The binder covers a patch of bacterial dUTP diphosphatase built around the exposed edge of a β-strand. Beside this strand, a short helix helps form a hydrophobic surface. A histidine-bearing loop lies at one end of the strand, and a pair of arginines lies beyond the other.

Target sequence: MSLVEFYYEKEEFKPYKKFRNDAGFDLKAKEDVVIYPHTHKTVSTGVKVVMSPAVVGFIKPRSGLSAKFGLDVLAGVIDSEYRGEIKVVIMNNSAHNIKIIKGMRIAQFVPLFVAALDASFTKGNPSEETIRGNQGFGSTGI

Starting minibinder, 65 residues: MELVESEVFEGPAPDQEEGDALARRIAEEARRRSGDPRDIRVEVESVLTDDRATLKITISRRRRR

Backbone model:
């Protein structure tokens, strides 16, 4: 049994993975959609997923769409208990209308192992006994 | 307000920078040809498929009240 099982309404909506070792599965737009400048829209994919409880899905941008057209993906944490349709919230950061044609690969679904299903909670500050301590950006290098 | 006539231009625009440049050039020309540039409405749309990105520019003339 696979850790991740995709279910799709029609063959044309089947998630796409070009190479076996790619981290993500491309999700396609189920319908044409227009996203006005500086707005966002929820786009249907016609896809559902069943995952092991040890797995979480992240919906992430495709780098080409972000780099070339200023599109981003908002939200996008899909818990293993979610059984609804996977929907992609696309933000248009450009000055143009963006029309996405049905079947276009609009985002990628990246399944990852959940490191911890439970957490401990401690009031106060952590120990600073590490190389980094309370130092941030560039404290161990560049 | 009602649009009287429109003209559509389409062309390849592989990224936002090229799209902006094309849209600006066409809009400037349309406004230059107009007697009153305030009557010109410009809509710019990037139409995306997996295989291509095209820019659709609609130049519309409005009737003033």

All structures and binding effects described here come from computation, and only experiments could confirm them.

The binder's second strand pairs with the target's edge, with backbone hydrogen bonds from V44, S46 and L48 to the target's N97, K99 and I101. Binder L48 also rests its side chain on target F69, I98 and M104, while binder D50 forms salt bridges with target R62 and R105. Each mutant carries one or more swaps in the binder and is compared with the working design, the best one so far.

The mutant A13I/D15Q is predicted to bind worse than the starting design. Both swaps lie in the loop before the binder's helix. Isoleucine only grazes target F69, as alanine does, and position 15 trades packing against target K68 for a backbone hydrogen bond. Binder D20 and A23 gain contacts, but Q16 loses its hold on target K68 and S94, which may outweigh those gains.

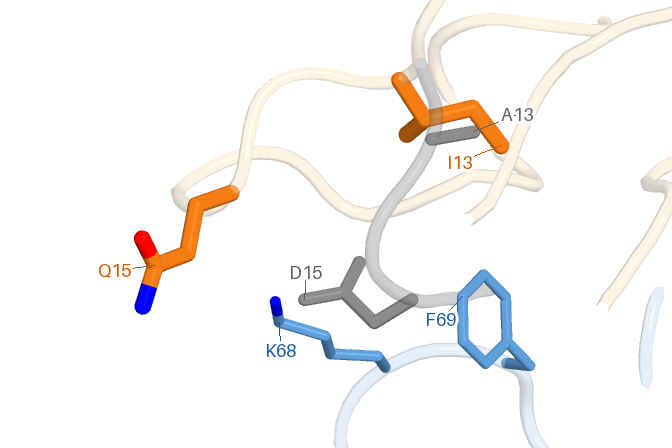
A13I/D15Q near target K68 and F69, with the old binder laid onto the new pose, old side chains in gray, new ones in orange and target residues in blue. Throughout, dashed lines are the polar contacts of just the one model drawn; the description keeps to bonds found in a majority of the models.

With P14I/E45R/D50W, the modelled interaction gets far weaker, and the binder cannot be placed reliably. In the working design, P14 skims target K68 and F69, E45 lies against target N97 and K99, and D50 pairs with the arginines. Losing two acids that face basic residues is a plausible cause, though the swaps cannot be judged separately.

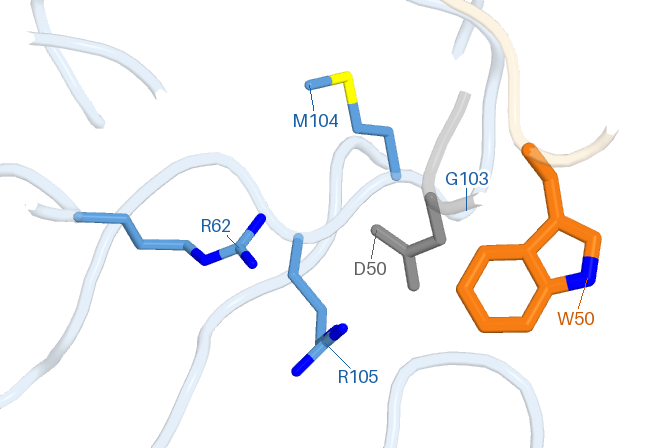
D50W laid onto the earlier design's pose, beside target R62, M104 and R105.

V47D/D50Y is predicted to diminish binding sharply, again leaving no trustworthy bound structure. The first swap puts a charge where the binder's strand meets hydrophobic target I101. The second removes the charge facing the target's arginines. Either mismatch could contribute.

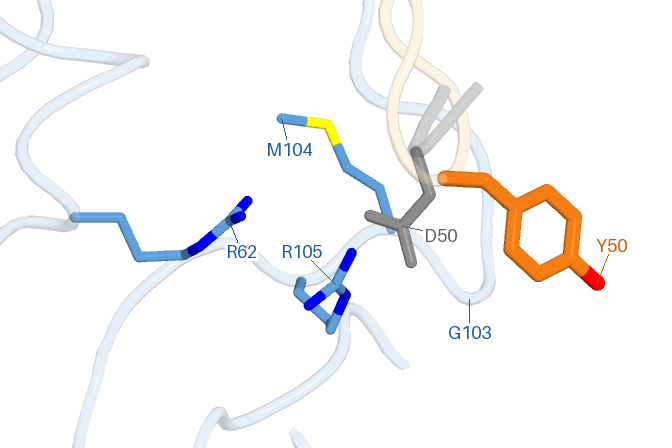
D50Y with target R62, G103, M104 and R105.

Q16S/V44I/S46N is predicted to bind more weakly. The strand pairing survives: I44 touches target H96 as valine does, and N46 adds contacts with target F69 and I98. In the binder's helix, however, the short S16 loses the backbone bond to target K68 and the contact with S94, and binder D15 also comes away from K68. The cost seems likelier to lie there.

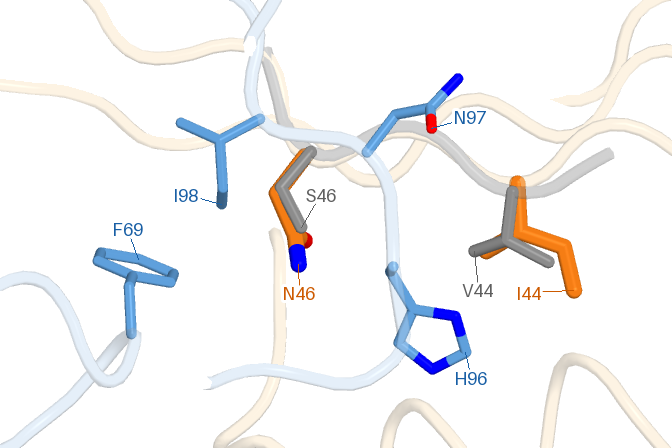
S46N and V44I among target F69, H96, N97 and I98.

For D15E/A53W, the prediction is worse binding. On the binder's third strand, A53 touches only target F69, whereas tryptophan also reaches L65 and K68. Binder A13 and S46 gain contacts too, while the loop's E15 keeps little of the aspartate's contact with target K68. That loss or the bulk of tryptophan may be responsible; touching more of the target is no guarantee of a better fit.

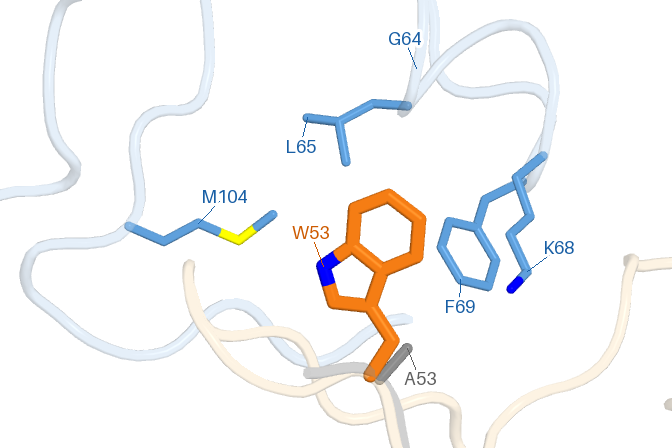
A53W beside target L65, K68, F69 and M104.

D50W on its own is predicted to diminish binding. Tryptophan still lies against target R105, but the salt bridges to both arginines and the hydrogen bond to the R105 backbone are gone. Because this swap is isolated, it suggests that the binder loop benefits from a carboxylate that aromatic packing cannot replace.

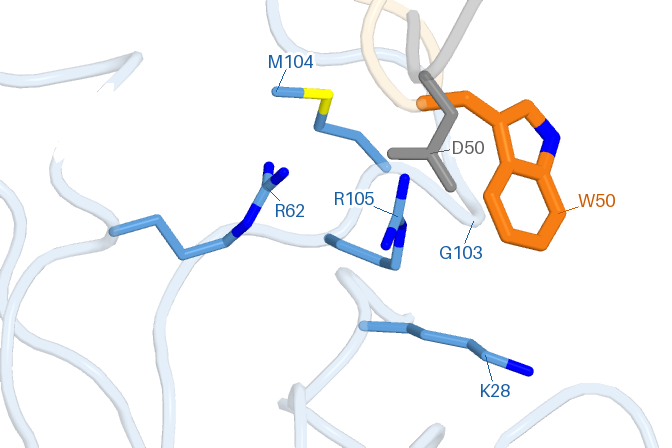
D50W with target K28, R62, M104 and R105.

Q16Y is predicted to boost binding. This helix position keeps its backbone bond to target K68 and its contact with S94, and the ring extends over target A95 and H96. Binder S46 also meets target F69, although D20 loses its hydrogen bond to target H96. Fuller coverage of the histidine loop probably accounts for the gain. Q16Y joins the working design.

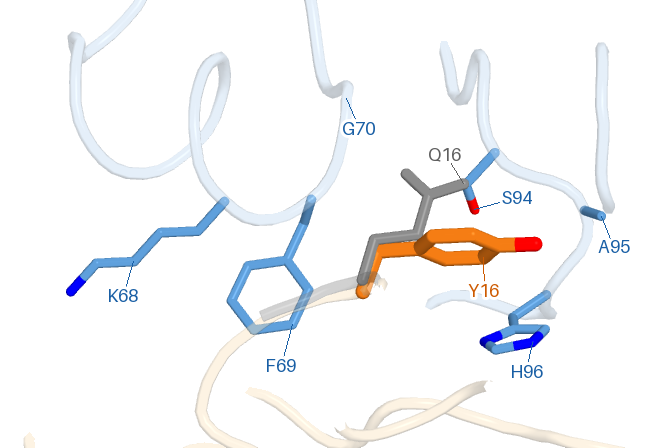
Q16Y beside target K68, F69, S94, A95 and H96.

Y16W/L48D is predicted to bind far worse, with no dependable placement of the binder. Tryptophan enlarges the ring facing the histidine loop, while aspartate replaces the leucine that sits on target F69, I98 and M104. Burying a charge among nonpolar groups is costly, so L48D is the stronger suspect, though it is not tested alone.

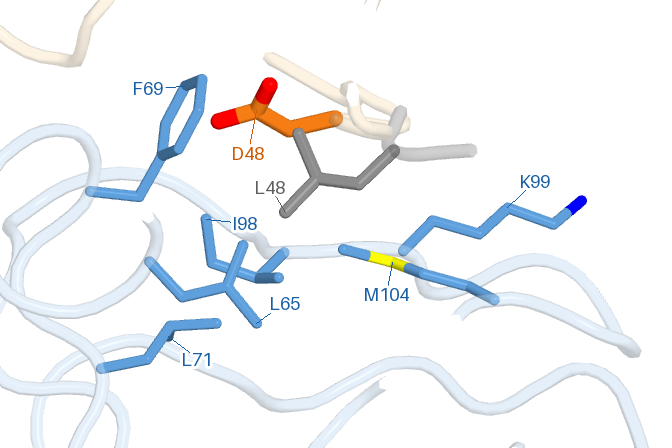
L48D laid onto the earlier design's pose, among target L65, F69, L71, I98 and M104.

With R24D, the modelled interaction gets weaker. Neither residue at this helix position has a lasting contact with the target, so the effect appears indirect. Binder Y16 shifts from target H96 toward F69 and G70, and binder D20 bonds to the target's A95 backbone. Meanwhile, binder D15 leaves target K68, and E43 loses a hydrogen bond to target N97. Reversing the charge may change how the helix sits.

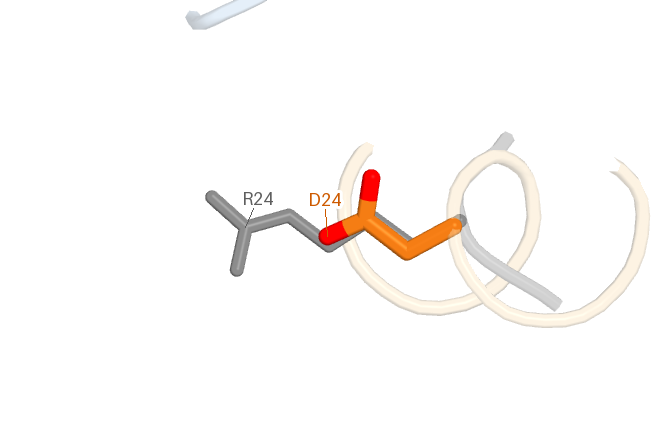
R24D, with the old binder laid onto the new pose and no target residue close enough to draw.

L22I/R62V is predicted to bind more tightly. These binder positions, in the helix and third strand, make no sustained target contact before or after the swaps. Binder D20 regains its hydrogen bond to target H96 and also packs against it, but the contacts do not reveal how either swap brings this about. Both are carried forward alongside Y16.

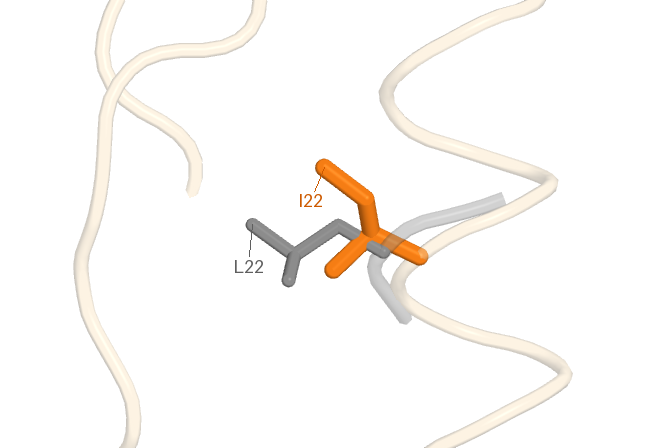
L22I, with no target residue near enough to be shown.

Y16L/E45T/V47I makes the modelled interaction stronger. Leucine retains the backbone bond to target K68 and the contacts with S94 and H96, while exchanging A95 for hydrophobic F69. On the pairing strand, T45 gives up target K99 but hydrogen-bonds to N97, and I47 spans target K99 and I101. Binder S46 gains a hydrogen bond to target H96, though D20 stops packing there. Threonine and isoleucine are both β-branched and suit strands, which may help, but no single swap can claim the gain. All three enter the working design.

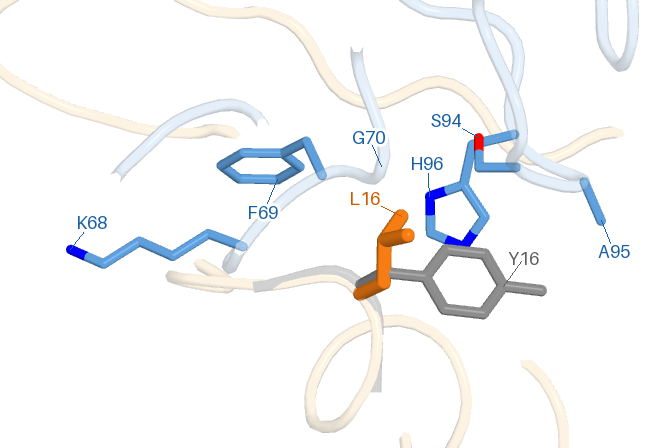
Y16L among target K68, F69, S94, A95 and H96.

A53V is predicted to bind worse than this updated design. Valine touches target F69 just as alanine does, so the contacts offer no explanation. Taken with the earlier tryptophan mutant, the result hints that this third-strand position has little room to spare.

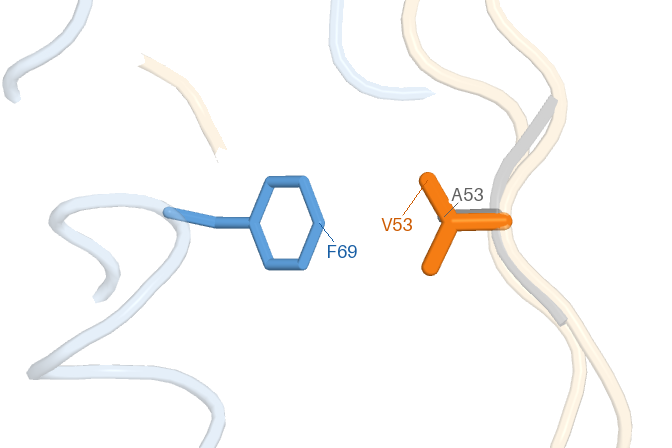
A53V next to target F69.

The swap L16A is predicted to diminish binding. Alanine preserves the backbone bond to target K68 and the contact with F69, but no longer reaches S94 or H96. Binder I47 also loses target K99. As with the serine mutant, a short side chain here seems to leave the histidine loop insufficiently covered.

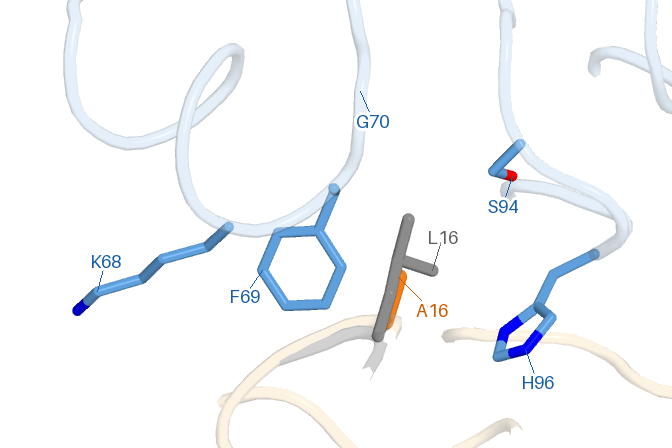
L16A with target K68, F69, G70, S94 and H96.

T45F/I47V/L48F is predicted to bind much more weakly. F45 spreads over target V34, N97 and K99 but lacks threonine's hydrogen bond to N97, and binder E43 loses its own bond to that residue. V47 keeps the same partners as isoleucine. F48 adds target L65, while binder S46 comes off target F69. The strands stay paired, so lost side-chain hydrogen bonds or crowding by the rings may be the cause.

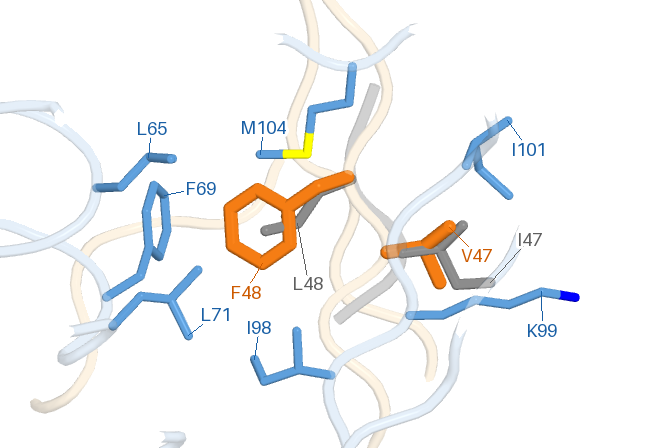
L48F and I47V facing target L65, F69, I98, K99, I101 and M104.

For I47E/L48M/A53Q, the modelled interaction gets much weaker. Glutamate keeps target K99 but loses hydrophobic I101, and binder S46 again parts from target F69. M48 and Q53 retain their predecessors' partners. The changed contacts only partly explain so large a drop; a more flexible chain at 48 and a larger, polar one at 53 may also suit the hydrophobic surface poorly.

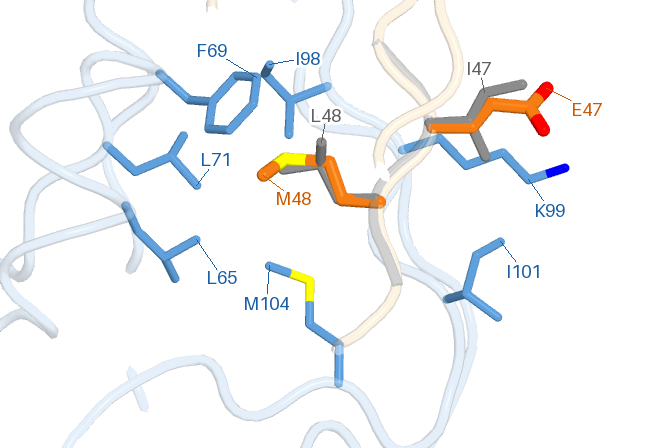
L48M and I47E beside target F69, I98, K99, I101 and M104.

L16F/D20W/E43R is predicted to diminish binding greatly. F16 trades target F69 for A95, giving the same partners that tyrosine has at this position. W20 lies against target A95 and H96 without aspartate's hydrogen bond. On the binder's strand, R43 hardly reaches target N97, and the hydrogen bonds to it from positions 43 and 45 both disappear. These polar losses are a likely reason, although the swaps are not separated.

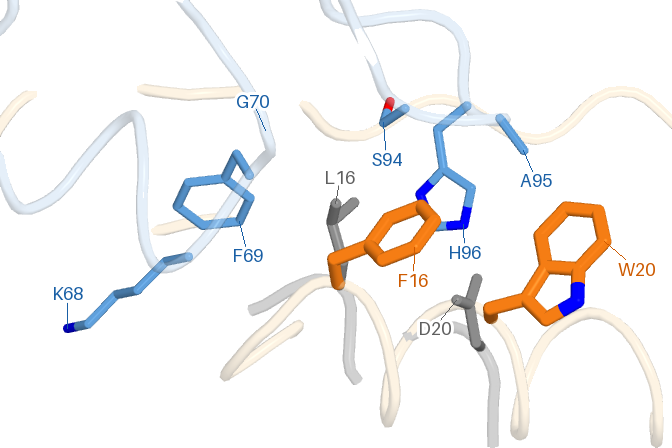
L16F and D20W near target K68, F69, S94, A95 and H96.

The best design overall carries Q16L/L22I/E45T/V47I/R62V. It is predicted to bind far better than the starting design, and its interface is modelled with confidence.

Final sequence: MELVESEVFEGPAPDLEEGDAIARRIAEEARRRSGDPRDIRVEVTSILTDDRATLKITISRVRRR

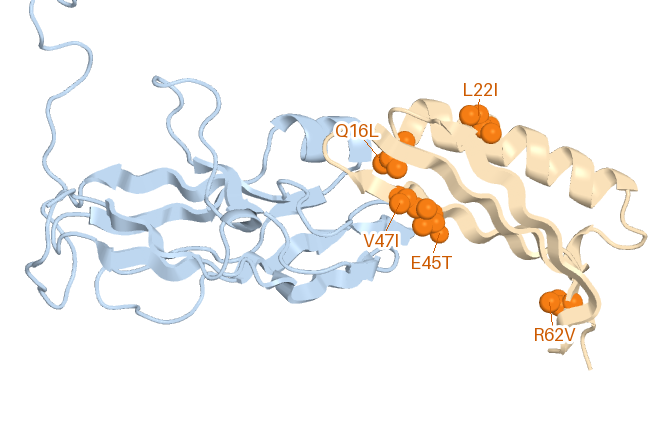
The whole final complex, with the target in pale blue, the binder in pale orange and side chains that differ from the start as orange spheres.

Against this target, the predictions favor a binder strand whose positions 44, 46 and 48 pair with the backbone of target N97, K99 and I101. Along it, they favor leucine at 48 for the hydrophobic surface, a branched nonpolar residue at 47 over target I101, and hydrogen-bonding side chains such as E43 and T45 facing target N97. In the following binder loop, aspartate at 50 complements target R105, its salt-bridge partner in the final design.

On the binder's helix, position 16 is predicted to do best with enough reach to cover target S94 and H96, as leucine and tyrosine have, with D20 hydrogen-bonding to H96 nearby. Alanine remains the preferred residue at binder position 53. Away from the interface, the predictions favor keeping R24 and taking I22 and V62 together. They argue against shortening residue 16, enlarging residue 53 or removing the acid at 50. More tentatively, since the evidence comes from combined swaps, they also argue against acids at 47 or 48 and against bulky rings that gain surface contact at the expense of hydrogen bonds.